# Editing a Nanobody Against a Plasmid Maintenance System Killer Protein

The starting design was a 115-residue nanobody (VHH) that could not be placed with any certainty on its target, the plasmid maintenance system killer protein from Alphaproteobacteria. Every structure and every verdict on binding here came from prediction rather than measurement.

Target sequence: MREFQSFDRQGWKRLEILDAAMSLADLAGLPSNRLEALKGDRAGQYSVRINQQWRICFEWAASARGPSHVEIVDYH

Starting nanobody: EVQLVESGGGLVQAGESLRLSCAASGSIANANPVGWYRQPPGKQREGVAAILSRGTTVYAESVKGRFAISKANAKNTVYLQMNSLRPEDTAVYYCKVYRAGQDYWGQGTQVTVSS

Predicted complex (target, then binder):
């Protein structure tokens, strides 16, 4: 599982950054996250980048203390 | 030194639910991440769900909204609740824990979803 193995290490590091964040501002403050507000079918969601192919998509309600509906998405 | 045993697999019809369990022989309180993978027939093993140290749950896009991962540290057990099953969910399901720099895998449990 070549693709999955590479993603696993980088993906877990990015997931821990997301898990530890207390706000969207924390995520935006780290440029490597490449925080984006998503559009279209994913309007209302955000993403942070794992690598060129994989992103972590999630929701963050205004009153929430953390992300919700977290998924790993292939943007290839 | 962590041994993992999956259970709860079986043959079900599309739309039904199953709950998988993964019992660990050692403490999983310090394991991070803890998760489930699956290997569909003739395909590579793929990640399904994980739970992180602060409780964030993560899912593959294909199972989001249908599957729920949880763990019970006191029972050293990880669960995967699988709802609204589809034939595409047919696979051998493995639990995996990462602890002290090593991956530990269970033996797998077969889930077969008929149309």

Residues are numbered sequentially along each chain, not by an antibody scheme. Each candidate was built from, and compared with, the best design so far, called the template.

## Candidate 1: R54Y

Carrying R54Y, the binder was predicted to bind less well than the template. The edit exchanged a flexible, positive side chain in CDR2, the second binding loop, for an aromatic ring. Neither version had a reliable placement, so contacts could not explain the loss. Arg54 stayed.

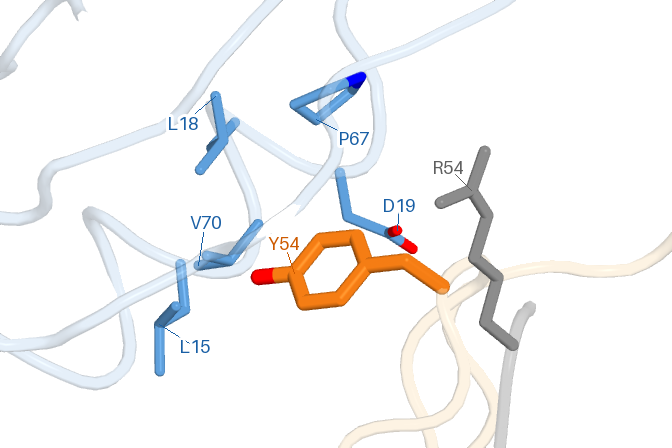
R54Y, with the old binder laid onto the new pose, shows the old side chain in gray, the new in orange, and target Leu15, Leu18, Asp19, Pro67 and Val70 in blue. These views use one predicted model apiece and draw its polar contacts as dashes; a bond that most other predictions lack is treated as absent in the text.

## Candidate 2: L52D

The binder was altered by L52D, and its predicted grip loosened. A hydrophobic CDR2 side chain became a short acid, which is generally costly to bury, though the pose remained too uncertain to show such burial. The edit was dropped.

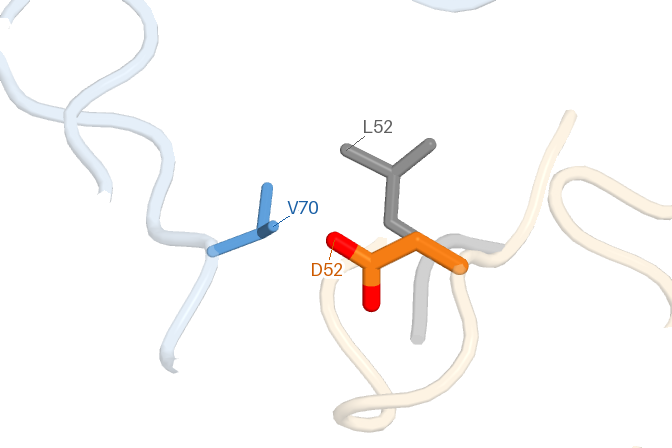
L52D is shown with target Val70, the old binder laid onto the new pose.

## Candidate 3: L52E

The L52E variant was expected to bind more weakly than the template. Glutamate carries the same charge as aspartate one carbon farther out, but the added reach brought no definite pose. Leu52 was retained.

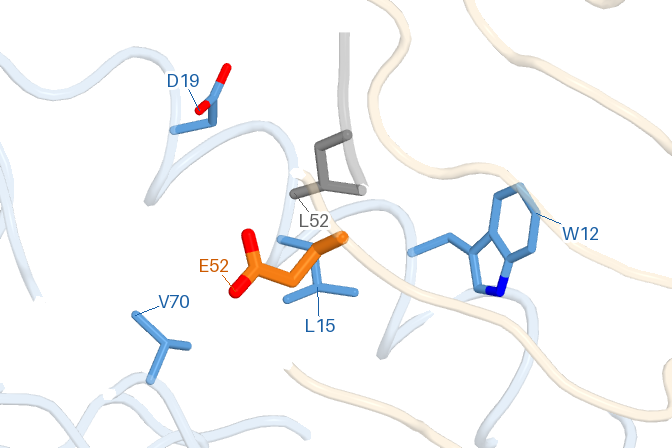
L52E appears with target Trp12, Leu15, Asp19 and Val70.

## Candidate 4: L52H

With L52H, computed binding was impaired, and the template stood. Histidine is mostly uncharged, so negative charge alone could not account for the losses at this position. No dependable contacts were available, but the pattern suggested that leucine's shape or hydrophobicity mattered.

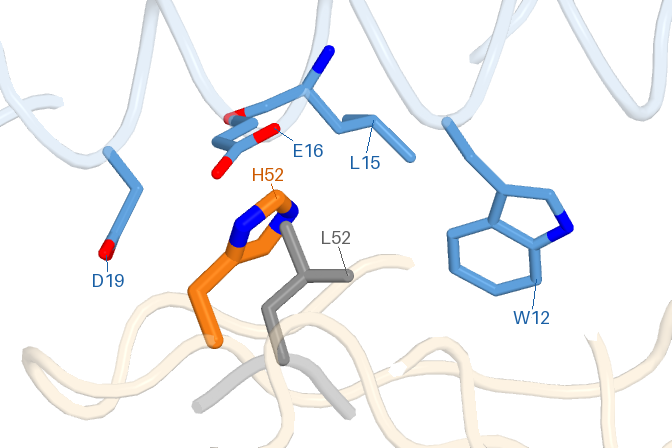
L52H appears with target Trp12, Leu15, Glu16 and Asp19.

## Candidate 5: L52N/Y59P

The paired CDR2 edits L52N/Y59P loosened the modelled grip and were discarded. Asparagine made position 52 polar, while proline removed both the aromatic ring and the backbone hydrogen-bond donor at 59. With the placement unresolved, either could have been responsible.

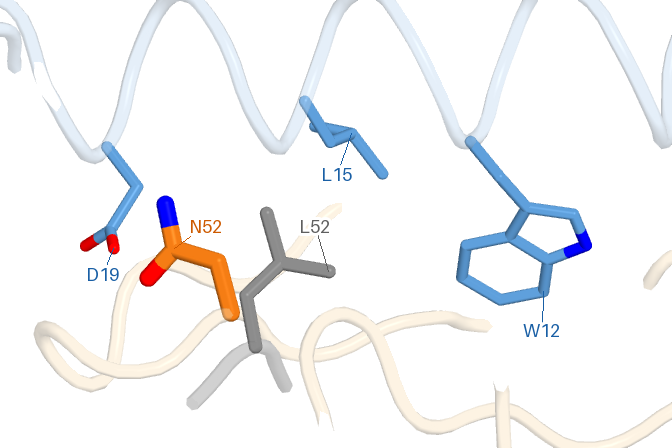
L52N is drawn with target Trp12, Leu15 and Asp19.

## Candidate 6: P33S

The P33S variant was predicted to bind on par with the template. Replacing a rigid CDR1 proline with small, polar serine left the pose unsettled, and the edit was not carried forward.

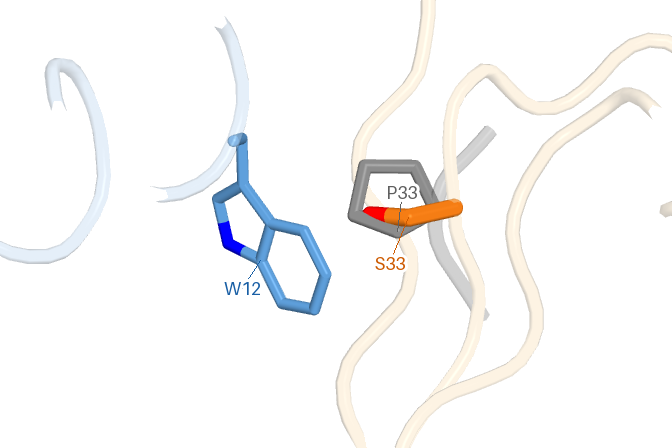
P33S is drawn with target Trp12.

## Candidate 7: L52K/T56P

Carrying L52K/T56P, the binder fell below the template in predicted binding, and neither edit was kept. CDR2 acquired a positive charge at 52 and a constrained backbone at 56. No trustworthy pose emerged to explain the decline.

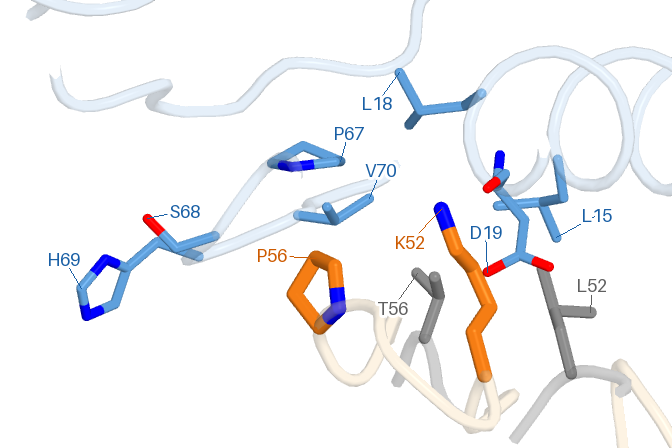
L52K/T56P is shown with target residues including Leu15, Asp19, Pro67 and Val70.

## Candidate 8: N32P/L52E

The binder was altered by N32P/L52E, which weakened its computed hold. Glutamate at 52 had already fared poorly alone, and a proline in CDR1 neither rescued it nor settled the placement. The starting design remained the template.

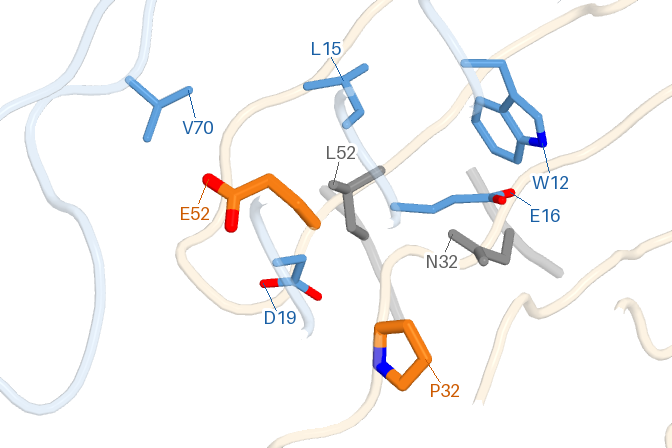
N32P/L52E appears with target Trp12, Leu15, Glu16, Asp19 and Val70.

## Candidate 9: G55Y/Y59A

The G55Y/Y59A variant was expected to show weaker binding and was set aside. In CDR2, a bulky ring replaced flexible Gly55, while Tyr59 was cut back to a methyl side chain. The contacts were again too uncertain to supply a reason.

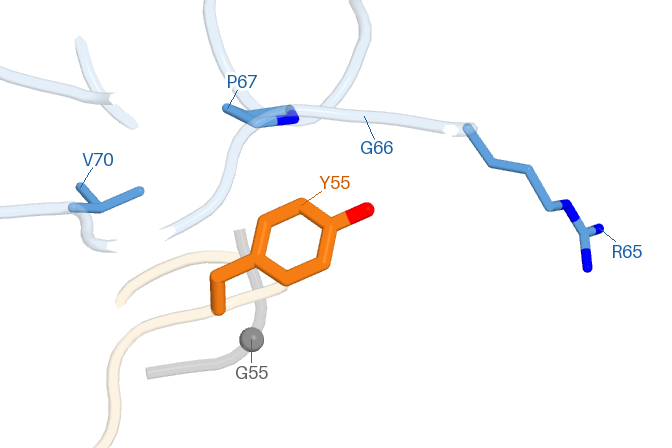
G55Y is shown with target Arg65, Gly66, Pro67 and Val70, the old binder laid onto the new pose.

## Candidate 10: T57L/Y59I

Carrying T57L/Y59I, the binder was greatly improved in predicted binding and became the template. A well-defined pose now appeared. The backbone of Ile59 in CDR2 hydrogen-bonded to the backbone of target Val70 and Ile72, while binder Leu57 only grazed Val70.

Isoleucine branches close to the backbone and favors an extended conformation, so it plausibly helped CDR2 pair with the target's strand. Proline and alanine, tried earlier at 59, are poorer strand formers. Tyrosine also suits strands, however, so shape may have mattered too, and neither edit was tested alone.

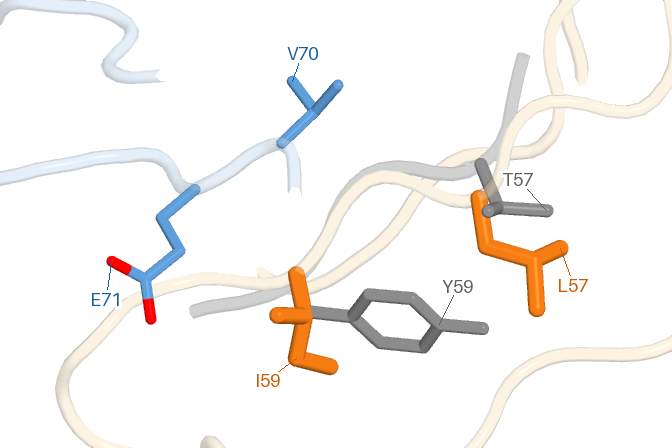
T57L/Y59I is drawn with target Val70 and Glu71.

## Candidate 11: A50L

The binder was altered by A50L, and its modelled grip loosened sharply. Ala50 in CDR2 had just brushed target Leu15, whereas with leucine the binder lost its defined placement. There was probably too little room against the target helix for a larger side chain, and alanine stayed.

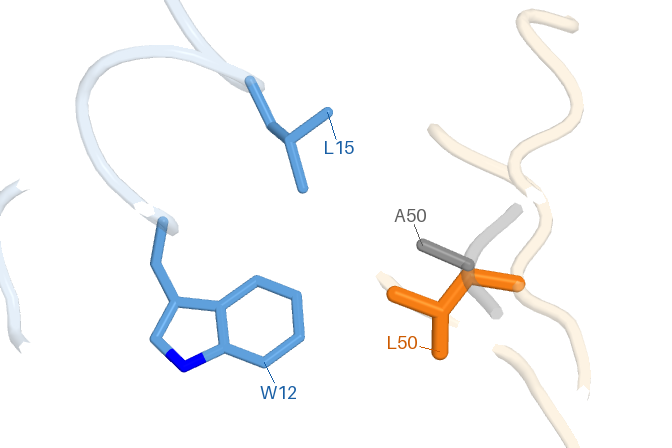
A50L appears with target Trp12 and Leu15.

## Candidate 12: S53R/R54S

The S53R/R54S variant was expected to bind more strongly than the template, and replaced it. Previously, Ser53 in CDR2 had hydrogen-bonded to target Asp19 through both backbone and side chain, while Arg54 reached the backbone of target Asp19, Ala21 and Arg65. Afterward, Arg53 kept the backbone bond, and Ser54 engaged Asp19 through its backbone and hydroxyl.

Elsewhere, binder Asn32 gained a hydrogen bond to Asp19 and binder Pro33 settled against target Leu15, although binder Glu61 came near the like-charged target Glu71. A better arrangement of donors around the acidic Asp19 may have outweighed that repulsion, but the credit belonged to the pair of edits.

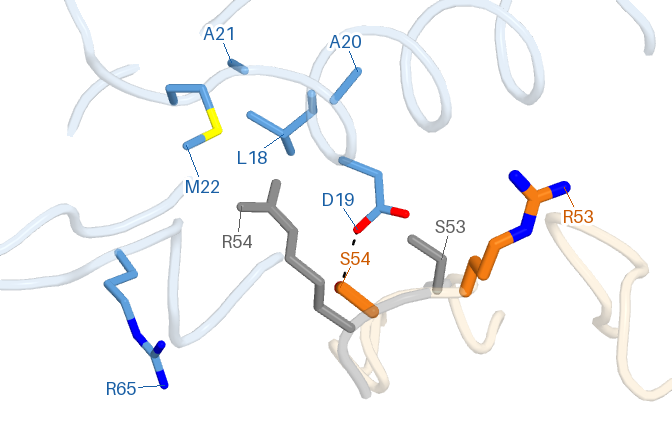
S53R/R54S is shown with target residues including Asp19, Ala21 and Arg65.

## Candidate 13: N32E/L52F

With N32E/L52F, predicted binding was severely impaired and the pose became uncertain. Binder Asn32 had hydrogen-bonded to target Asp19, and Leu52 had rested against target Leu15 and Asp19. Glutamate probably set one acid against another, while phenylalanine may have crowded the helix. Either could have caused the loss, and both were dropped.

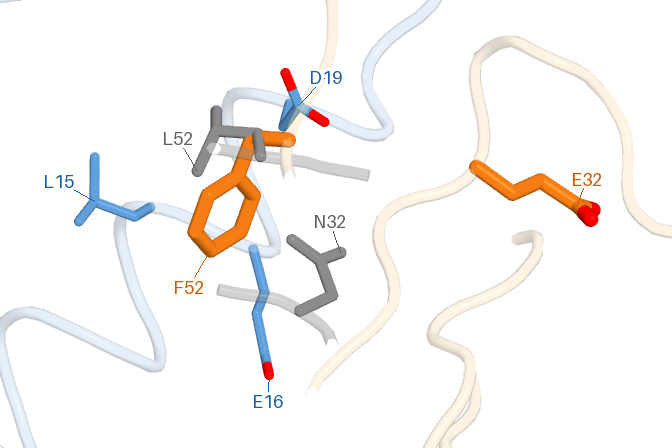
N32E/L52F is drawn with target Leu15, Glu16 and Asp19.

## Candidate 14: L57R/Y98F

The edits L57R/Y98F loosened the computed grip, leaving the template unchanged. Binder Arg57, like leucine before it, only skimmed target Val70. In CDR3, Tyr98 had lain against target Glu16, and Phe98 kept that contact while adding target Trp12. These contacts did not explain the decline, which could not be assigned to either edit.

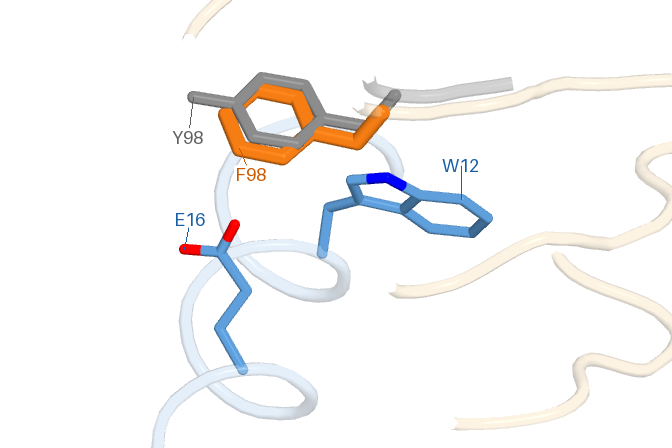
Y98F appears with target Trp12 and Glu16.

## Candidate 15: Y98M

The Y98M variant was predicted to bind more strongly and became the template. Where the binder's tyrosine had met only target Glu16, methionine lay against Trp12, Lys13 and Glu16, which share one face of a helix. Its flexible, nonpolar chain presumably followed the tryptophan ring and the hydrocarbon stems of the charged residues better than a rigid ring could.

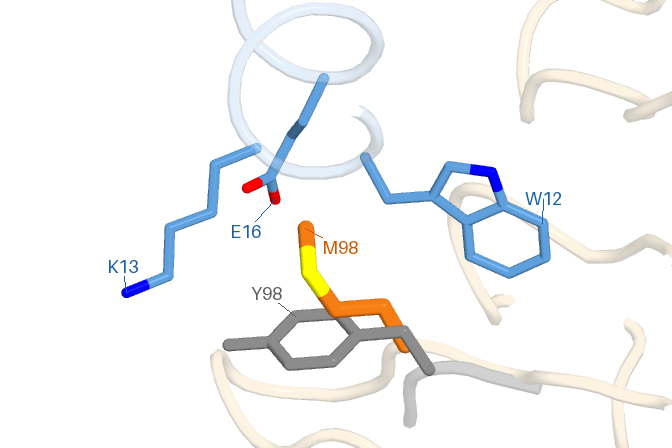
Y98M appears with target Trp12, Lys13 and Glu16.

## Candidate 16: S54H/I59Y

Carrying S54H/I59Y, the binder was greatly impaired in predicted binding, and the template was kept. Binder His54 preserved the backbone bond to target Asp19 but replaced serine's side-chain hydrogen bond with simple packing. Binder Tyr59 still paired with the backbone of target Val70 and Ile72, so that pairing did not require isoleucine.

The pose shifted, however. Binder Thr56 gained a hydrogen bond to Asp19, but Asn32 lost its own, Pro33 left target Leu15, and framework Tyr37 lost its bond to the backbone of target Asp8. One or both larger rings may have displaced the binder.

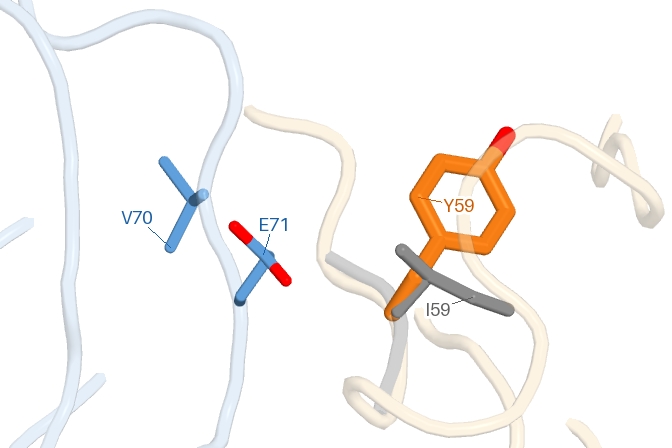
I59Y is drawn with target Val70 and Glu71.

## The resulting design: S53R/R54S/T57L/Y59I/Y98M

Candidate 15 was the best overall, with a confidently modelled interface and far better predicted binding than the starting design.

Final nanobody: EVQLVESGGGLVQAGESLRLSCAASGSIANANPVGWYRQPPGKQREGVAAILRSGTLVIAESVKGRFAISKANAKNTVYLQMNSLRPEDTAVYYCKVMRAGQDYWGQGTQVTVSS

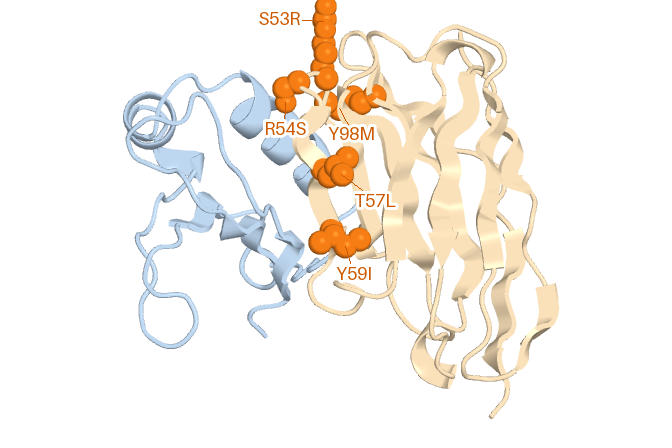
The final complex shows the target in pale blue and the binder in pale orange, with side chains that differ from the start as orange spheres.

## What this target wants from a binder

The predictions favored backbone pairing between binder position 59 and target Val70 and Ile72, best achieved with Ile59 accompanied by Leu57. Around target Asp19, they favored hydrogen-bond donors: Asn32, the backbone of Arg53, and a small Ser54. Along the target helix from Trp12 to Glu16, they favored nonpolar side chains of modest size, with alanine at 50, leucine at 52 and flexible methionine at 98, supported by Pro33.

The binder's framework also contributed, though it was never edited. Tyr37 lay against target Phe7, Asp8 and Trp12, while Arg45, Glu61 and Lys64 formed salt bridges with target Asp8, Arg42 and Glu71, respectively.

The predictions disfavored extra bulk at 50 and, in the uncertainly placed starting design, acids or histidine at 52 and tyrosine at 54. On the less direct evidence of paired edits, they also argued against an acid at 32, aromatic rings at 52 or 54, and a return to tyrosine at 59.